# Mutational analysis of a minibinder against ribosomal protein S3Ae

The target is 30S ribosomal protein S3Ae, or possibly one domain of it.

Target sequence: MVKKLKGKTWYNLVAPKMFDSKVLGKTPAGDSDTIIGRTVEVSIINLLNNPSKYYLKFKFKGVKIEETKVITEFAGLVCLRDYISRMVRHGVRRIDTVQDLTTEDKKKVRVKTLTLISKRARKEVEVTMRKFIKDGIKERVESMKLDDFLSKLLDDSLKRELLTKGNKIYPIRAFEVIKIERLD

Starting binder sequence: SFWEEFLKKFSKKRIIAFFSAVAKDVKGDPELRKRLKEAVEEIKETGKPDYKKLAEIREEFQQ

In silico complex, binder last:
């Protein structure tokens, strides 16, 4: 039953094609122009039925209206704070990277990563690892469309590729992309 | 190789620092430690890293 609230109509928020255009939820609006720019945050479990990624939330922004559907675009990704806190335990060294990058399809993003190595690692190893991670993320983001990069993140091929090579530098205890922000 | 391409992205100073740190952590393999130290000294004397040689040494260390 569609509920009207003082002259408002209910609109379905629809995910991008890479998520099979799933309905993300409904929002009421009296003027369809007020829907553009609205965001919704969705747990990855509800989006992909993938419990192994329970710690990720996606943010989508309405960009276009088709009748009673709101077409959304990816606006951001964040890793749950509790998950990060559990990973960063005693005895590890945290290596963070933050980069503003542009994808092949000209989407501007800020990508934050977290890498954990033993606290016993020498500073020179930490510096070398940080550059490896930064370069690896930059190369992939700049050579791919945003949606393709997100798919690589979600199917673990990004993590697998970086760990395979990064372990040659020093054993990596964990790697995660902890935040992505759209800057455009 | 991974190491050869990767090391080209670093300055001479960073390569020396990295391999010097690796040499400090080598235990139970004096031949490998000697090779690492010799490779670092070669960079200091010639001013040019031998990326293939450094990559080979690093790959042997990891086995």
């Amino acid at each position: 039953m569609v509920k009207k609230l003082k002259g408002k109509t209910w609109y379905n928020l629809v995910a991008p094609k890479m998520f099979d255009s799933k309905v993300l939820g409904k929002t009421p609006a009296g003027d369809s122009d007020t829907i553009i720019g609205r965001t919704v945050e969705v747990s990855i479990i509800n989006l992909l039925n993938n419990p192994s990624k329970y710690y990720l939330k996606f943010k989508f922004k309405g960009v276009k209206i088709e009748e009673t559907k709101v077409i959304t675009e990816f606006a951001g990704l964040v890793c749950l704070r509790d998950y990060i806190s559990r990973m960063v335990r005693h005895g590890v060294r945290r290596i963070d990277t933050v980069q503003d990058l542009t994808t092949e399809d000209k989407k501007k993003v800020r990508v934050k990563t977290l890498t954990l190595i033993s606290k016993r690692a020498r500073k020179e190893v930490e510096v070398t690892m940080r550059k490896f991670i930064k370069d690896g993320i930059k190369e992939r983001v700049e050579s791919m469309k945003l949606d393709d990069f997100l798919s690589k993140l979600l199917d673990d091929s990004l993590k697998r590729e970086l760990l395979t090579k990064g372990n040659k530098i020093y054993p990596i205890r964990a790697f995660e992309v902890i935040k992505i922000e759209r800057l455009d | 190789s991974f190491w050869e391409e990767f090391l080209k992205k670093f300055s001479k100073k960073r390569i020396i620092a990295f391999f010097s740190a690796v040499a400090k952590d080598v235990k139970g393999d004096p031949e490998l430690r000697k090779r690492l130290k010799e490779a670092v000294e070669e960079i200091k004397e010639t001013g040019k890293p031998d990326y293939k040689k450094l990559a080979e040494i690093r790959e042997e260390f990891q086995q």

All structures and effects on binding are computed predictions, presumably reasonable but not measured.

## 1. Positions 58 and 62

The first variant mutates arginine 58 to leucine and glutamine 62 to asparagine in the binder's helix 4. Its predicted binding is judged far better than the starting design's, making it the current lead. Arg58 hydrogen-bonds to the backbone of target Lys168 and Ile169, whereas Leu58 only grazes Lys168. The shorter amide at 62 shifts its backbone hydrogen bond from target Lys168 to Asn167. Binder Trp3 and Phe6 gain packing while Phe2 loses some, suggesting that helix 1 settles differently; neither mutation can be credited alone.

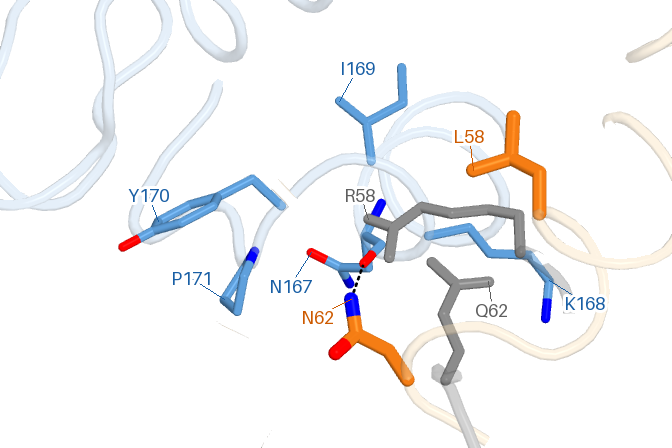
Arginine 58 to leucine and glutamine 62 to asparagine (old side chains gray, new orange) beside target Asn167 to Pro171 (blue). Dashes in these pictures mark polar contacts in a single prediction; the discussion ignores those that don't recur across predictions.

## 2. Positions 3 and 58

After mutation of tryptophan 3 to tyrosine and leucine 58 to glutamate, the binder is predicted to hold on far more loosely than the current lead. No reliable pose emerges. Tyrosine may cover less of target Phe132, Lys165, Lys168 and Ile169 than tryptophan does, and glutamate may be costly to shield from water.

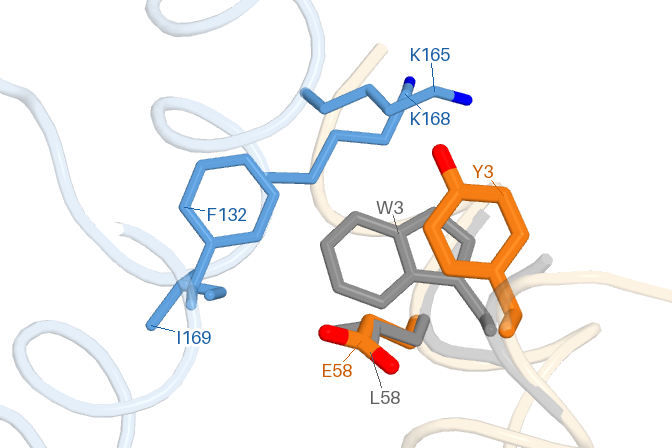
Tryptophan 3 to tyrosine and leucine 58 to glutamate, overlaid on the lead's pose near target Phe132 and Lys168.

## 3. Positions 17, 59 and 62

With alanine 17 to isoleucine, glutamate 59 to valine and asparagine 62 to glycine, predicted binding deteriorates sharply. The binder cannot be placed confidently. Glycine removes the amide that bonds to target Asn167, and isoleucine may crowd target Glu124.

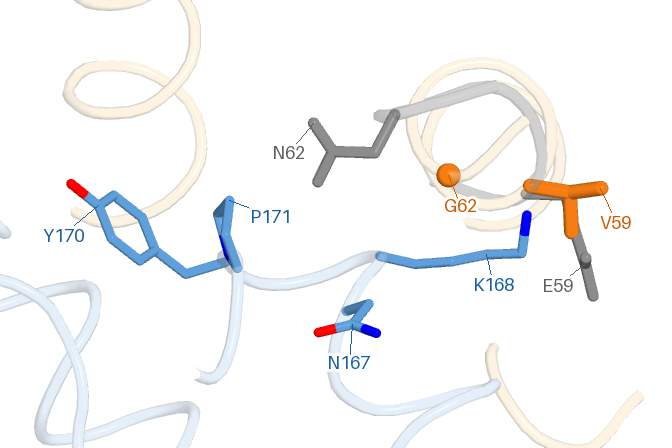
Asparagine 62 to glycine and glutamate 59 to valine, overlaid on the lead's pose near target Asn167 and Lys168.

## 4. Positions 3, 22 and 37

Against the current lead, tryptophan 3 to leucine, valine 22 to isoleucine and lysine 37 to glutamate give stronger predicted binding, and all are carried forward. Leu3 retains only target Lys168, but Ile22 in helix 2 now reaches target Tyr170, and Asn62 moves its hydrogen bonding to the backbone of target Lys168 and Ile169. Glu37 makes no lasting contact. The new nonpolar packing may help offset the smaller side chain at 3.

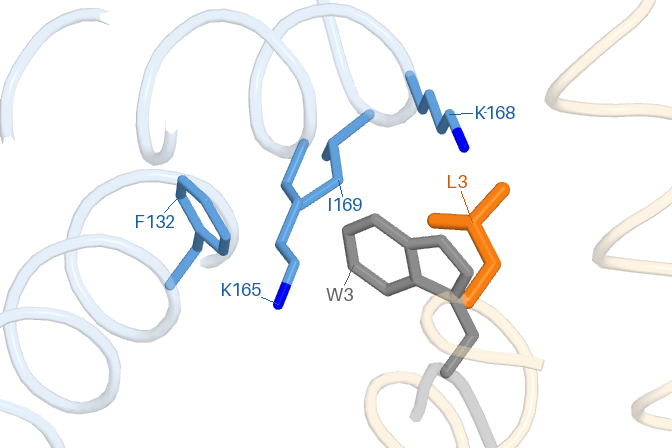
Tryptophan 3 to leucine beside target Phe132, Lys165, Lys168 and Ile169.

## 5. Positions 3 and 58

The variant carrying leucine 3 to aspartate and leucine 58 to glutamate is judged far worse in predicted binding. Its pose is unresolved. The leucines rest against target Lys168 and Ile169, respectively, so this patch apparently prefers hydrocarbon to carboxylates despite the lysine's charge.

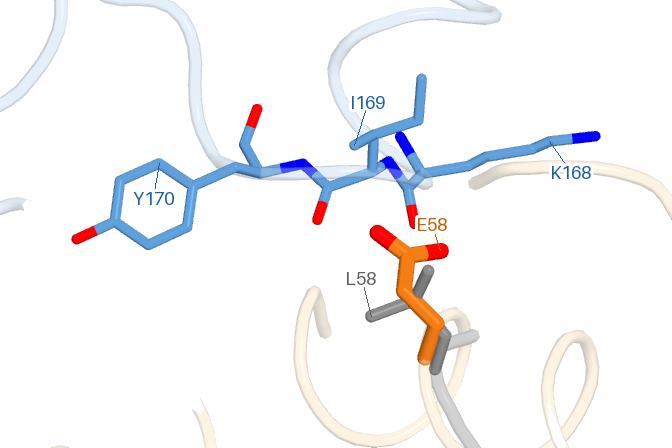
Leucine 58 to glutamate, overlaid on the lead's pose near target Lys168, Ile169 and Tyr170.

## 6. Positions 6, 14 and 61

After phenylalanine 6 to threonine, arginine 14 to leucine and phenylalanine 61 to tyrosine, the modelled grip is much looser, with no dependable pose. In the lead, Phe6 lies against target Thr128, Lys131, Phe132 and Ile169, a surface that small, polar threonine probably cannot cover. Packing of Arg14 on target Val127 and Phe61 on target Tyr170 may also suffer.

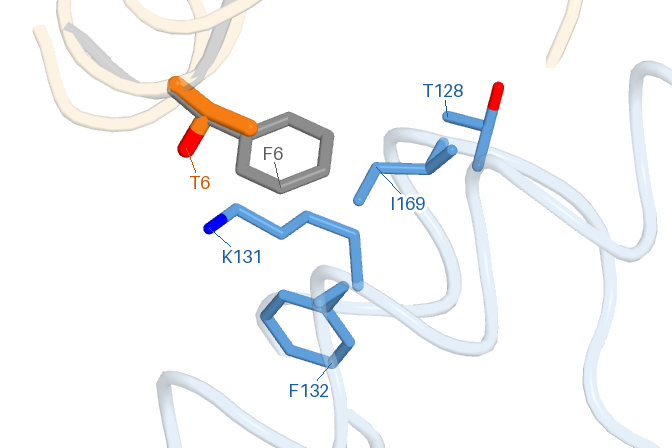
Phenylalanine 6 to threonine, overlaid on the lead's pose near target Thr128, Phe132 and Ile169.

## 7. Positions 2 and 58

With phenylalanine 2 to tyrosine and leucine 58 to serine, binding is expected to deteriorate greatly. Both positions lose their packing against target Ile169, although Tyr2 keeps target Phe132 and Lys165. Ser58 bonds to the backbone of target Lys168 and binder Leu3 reaches Ile169, but these gains apparently cannot compensate.

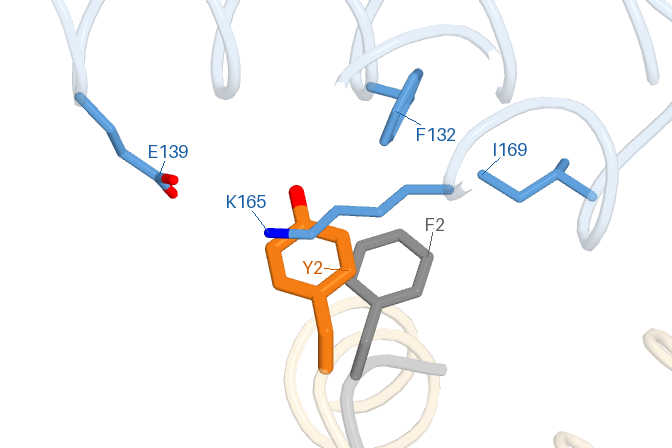
Phenylalanine 2 to tyrosine beside target Phe132, Glu139, Lys165 and Ile169.

## 8. Positions 14, 18 and 40

Relative to the current lead, arginine 14 to glutamate, phenylalanine 18 to leucine and valine 40 to alanine give far weaker computed binding. Glu14 leaves target Val127, and Leu18 keeps target Val125 and Thr128 but loses Ile169; position 40 stays off the interface. Binder Asp25 also loses its salt bridge to target Arg122. Despite new contacts elsewhere, helix 2 may sit less snugly.

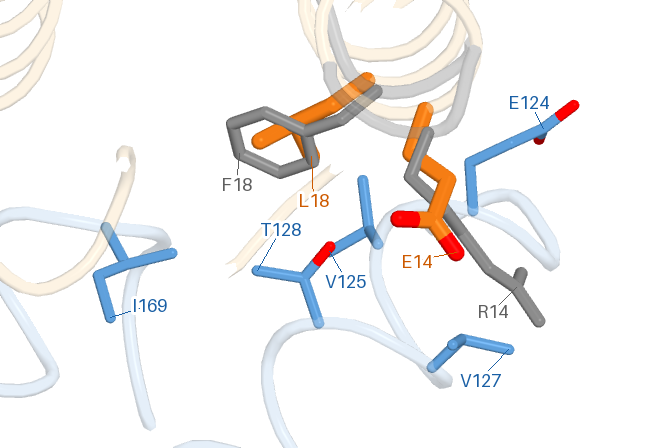
Phenylalanine 18 to leucine and arginine 14 to glutamate beside target Val125, Val127, Thr128 and Ile169.

## 9. Positions 29 and 52

The variant with aspartate 29 to asparagine and lysine 52 to glutamate is judged better in predicted binding and becomes the current lead. Neither position, in a loop and helix 4 respectively, steadily touches the target, so contacts do not explain the gain. A more negative binder might suit this lysine- and arginine-rich site.

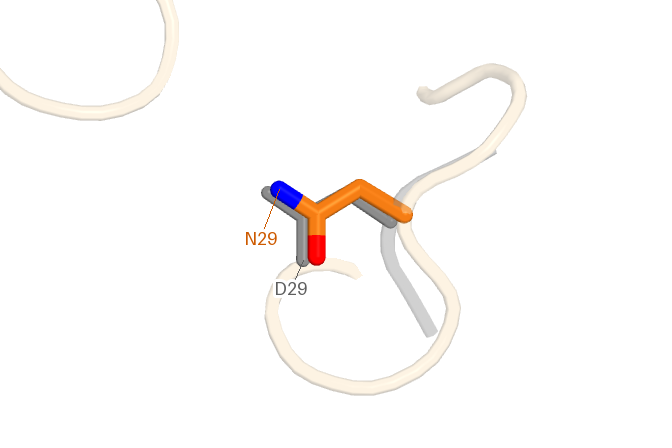
Aspartate 29 to asparagine, with no target residue near enough to draw.

## 10. Positions 6 and 58

After phenylalanine 6 to tryptophan and leucine 58 to phenylalanine, the binder is predicted to hold on far more loosely. Its placement is uncertain. Both positions adjoin target Ile169 in the lead, where larger side chains may not fit.

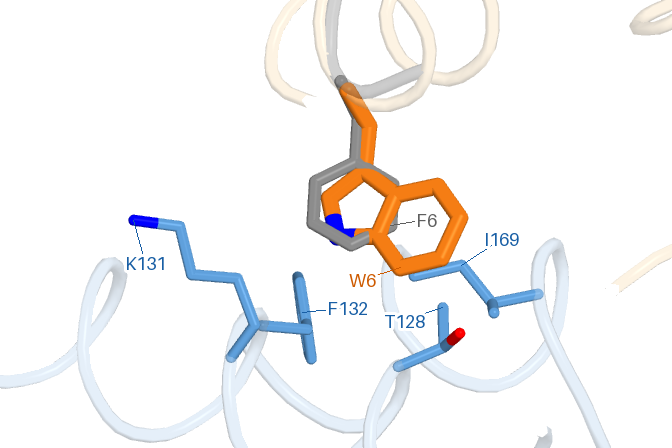
Phenylalanine 6 to tryptophan, overlaid on the lead's pose near target Thr128, Phe132 and Ile169.

## 11. Positions 10, 35 and 36

With phenylalanine 10 to tyrosine, arginine 35 to lysine and leucine 36 to phenylalanine, predicted binding falls steeply. Loop residue Tyr10 still packs against target Thr128 and Lys131 and adds a hydrogen bond to the Thr128 backbone, while binder Lys9 loses its salt bridge to target Asp135. The other mutations lie off the interface, though Phe36 might disturb the binder's fold.

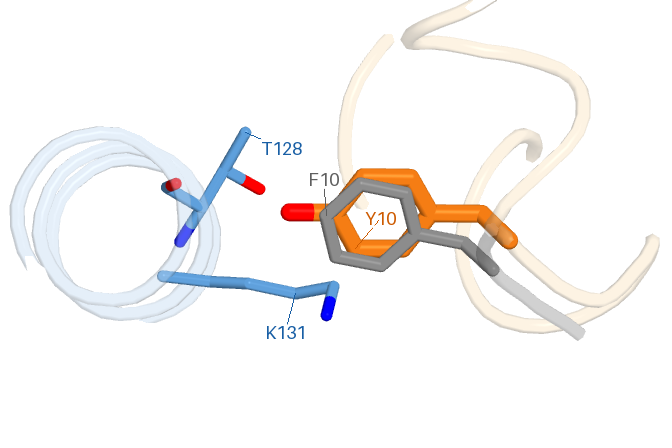
Phenylalanine 10 to tyrosine beside target Thr128 and Lys131.

## 12. Positions 52 and 61

Against the current lead, glutamate 52 to lysine and phenylalanine 61 to tyrosine give much weaker modelled binding. Tyr61 only brushes target Tyr170, against which phenylalanine packs, and binder Ala21 loses target Glu124. Lys52 makes no steady contact, but its charge may be unfavorable at a distance.

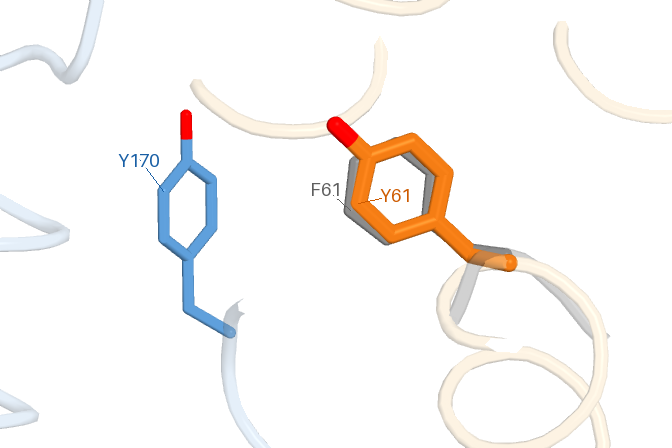
Phenylalanine 61 to tyrosine beside target Tyr170.

## 13. Positions 10 and 18

The variant combining phenylalanine 10 to arginine and phenylalanine 18 to tyrosine is judged far worse in computed binding. No trustworthy pose results. Both original rings lie on target Thr128, and Phe18 also meets target Val125 and Ile169, a largely nonpolar surface that probably disfavors added charge or hydroxyl groups.

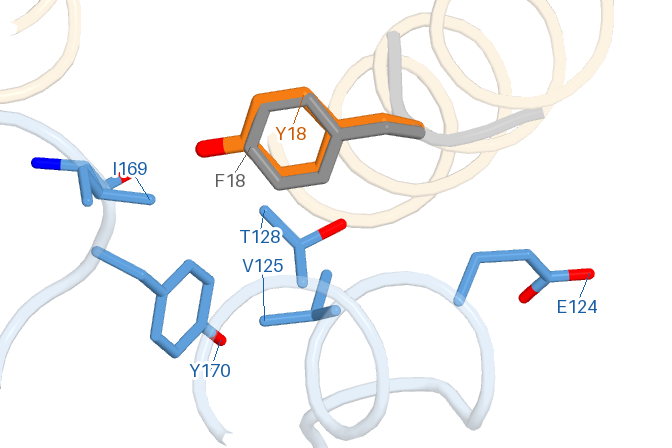
Phenylalanine 18 to tyrosine, overlaid on the lead's pose near target Val125, Thr128 and Ile169.

## 14. Positions 22 and 62

After isoleucine 22 to valine and asparagine 62 to glutamine, the predicted hold is looser than the current lead's. The shorter Val22 loses target Tyr170, as does binder Phe61. Gln62 packs against target Asn167, Lys168, Tyr170 and Pro171 but forfeits the backbone hydrogen bonds, suggesting that asparagine's length fits better.

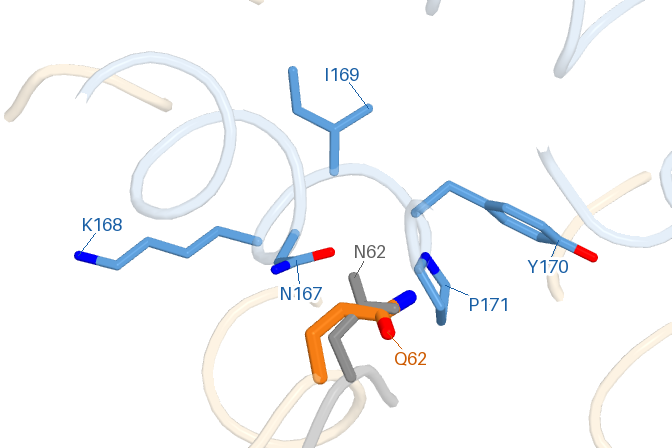
Asparagine 62 to glutamine beside target Asn167 to Pro171.

## 15. Positions 22, 52 and 62

With isoleucine 22 to valine, glutamate 52 to lysine and asparagine 62 to leucine, binding is expected to deteriorate severely. The bound arrangement is uncertain. Leucine's side chain cannot hydrogen-bond to the backbone of target Lys168 and Ile169, and the two reversions may compound that loss.

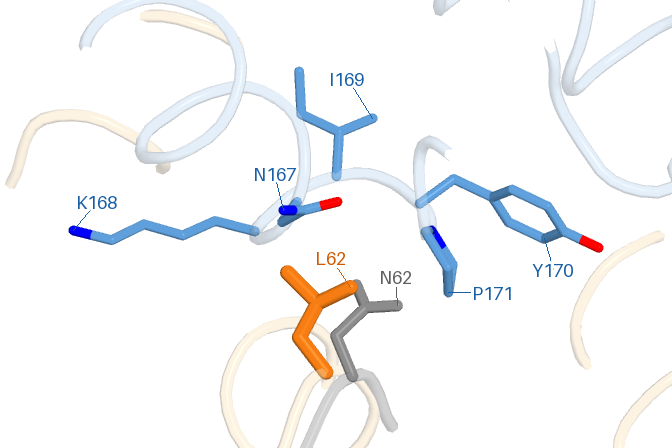
Asparagine 62 to leucine, overlaid on the lead's pose near target Asn167 to Pro171.

## 16. Positions 18, 21 and 58

Compared with the current lead, phenylalanine 18 to glutamine, alanine 21 to tryptophan and leucine 58 to aspartate give far weaker predicted binding, without a credible pose. Two nonpolar side chains near target Ile169 become polar, and tryptophan may clash where alanine fits against target Arg122 and Glu124.

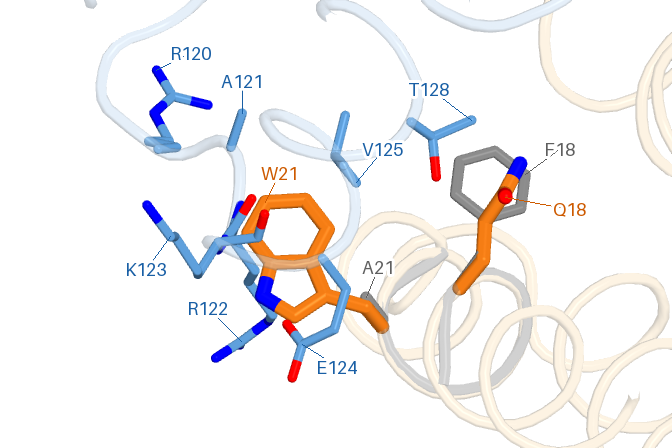
Phenylalanine 18 to glutamine and alanine 21 to tryptophan, overlaid on the lead's pose near target Arg122, Glu124 and Val125.

## 17. Positions 3, 24 and 58

The variant with leucine 3 to valine, lysine 24 to glycine and leucine 58 to valine is judged worse in predicted binding. Val3 keeps target Lys168 and Val58 packs against target Ile169, but Gly24 scarcely reaches target Arg122, against which lysine rests, and binder Ala21 loses target Glu124. Glycine may also destabilize helix 2.

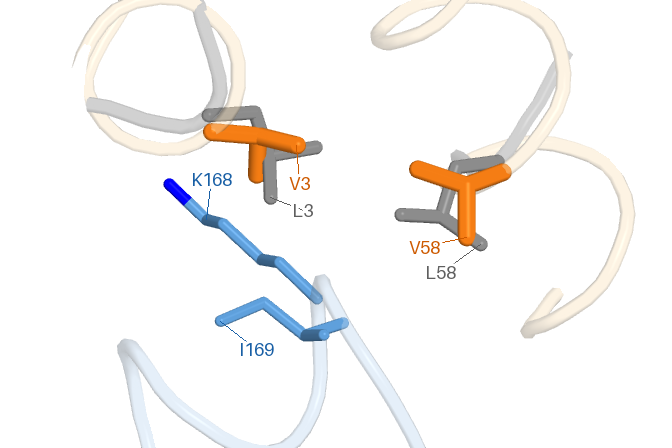
Leucine 3 to valine and leucine 58 to valine beside target Lys168 and Ile169.

## 18. Positions 6, 22 and 24

After phenylalanine 6 to leucine, isoleucine 22 to tryptophan and lysine 24 to glutamate, the modelled hold is far looser, and no pose is convincing. Leucine may underfill the space by target Phe132 and tryptophan may crowd target Tyr170, outweighing any attraction between Glu24 and target Arg122.

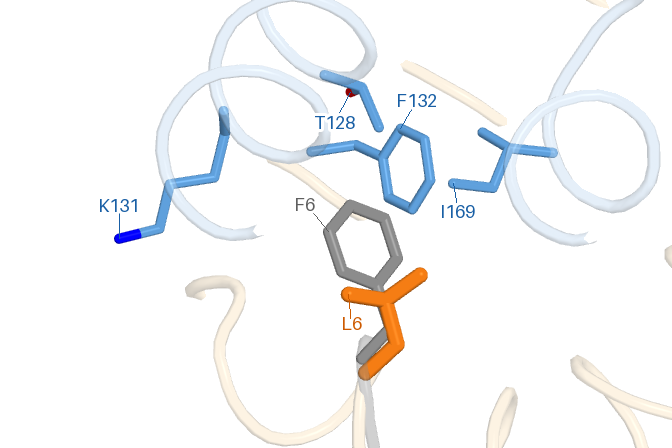
Phenylalanine 6 to leucine, overlaid on the lead's pose near target Thr128, Phe132 and Ile169.

## The best design and what the target favors

Variant 9 is the best overall, accumulating the mutations of variants 1, 4 and 9. Its interface is modelled confidently, and its predicted binding far exceeds the starting design's.

Final sequence: SFLEEFLKKFSKKRIIAFFSAIAKDVKGNPELRKRLEEAVEEIKETGKPDYEKLAEILEEFNQ

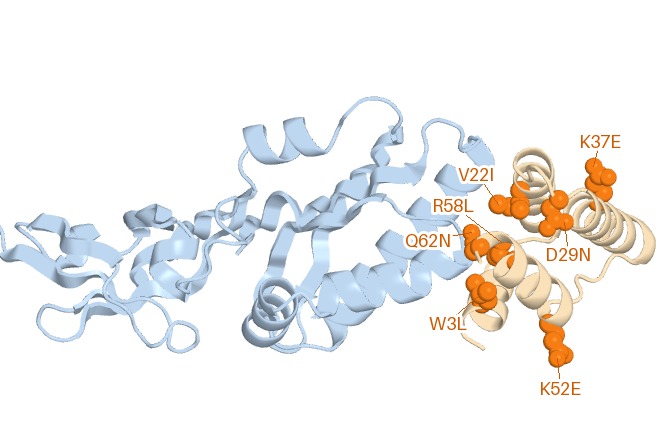
The final complex, with the target pale blue, the binder pale orange and side chains differing from the start as orange spheres.

Because mutations are always combined, preferences at single positions remain inferences. The predictions favor phenylalanines at binder positions 2, 6, 10 and 18, together covering target Val125, Thr128, Phe132 and Ile169. They also favor Ile22 and Phe61 against target Tyr170, leucines at 3 and 58 near target Lys168, a small Ala21, and the short amide of Asn62 bonding to the target backbone. At the edges, binder Lys9 pairs with target Asp135, while binder Lys24 and Asp25 engage target Arg122. Away from the interface, Asn29 and Glu52 are favored as a pair.

The predictions disfavor adding hydroxyls to the interface phenylalanines or resizing them, placing acidic residues at 3 or polar ones at 58, introducing tryptophan at 21 or 22, and replacing Asn62.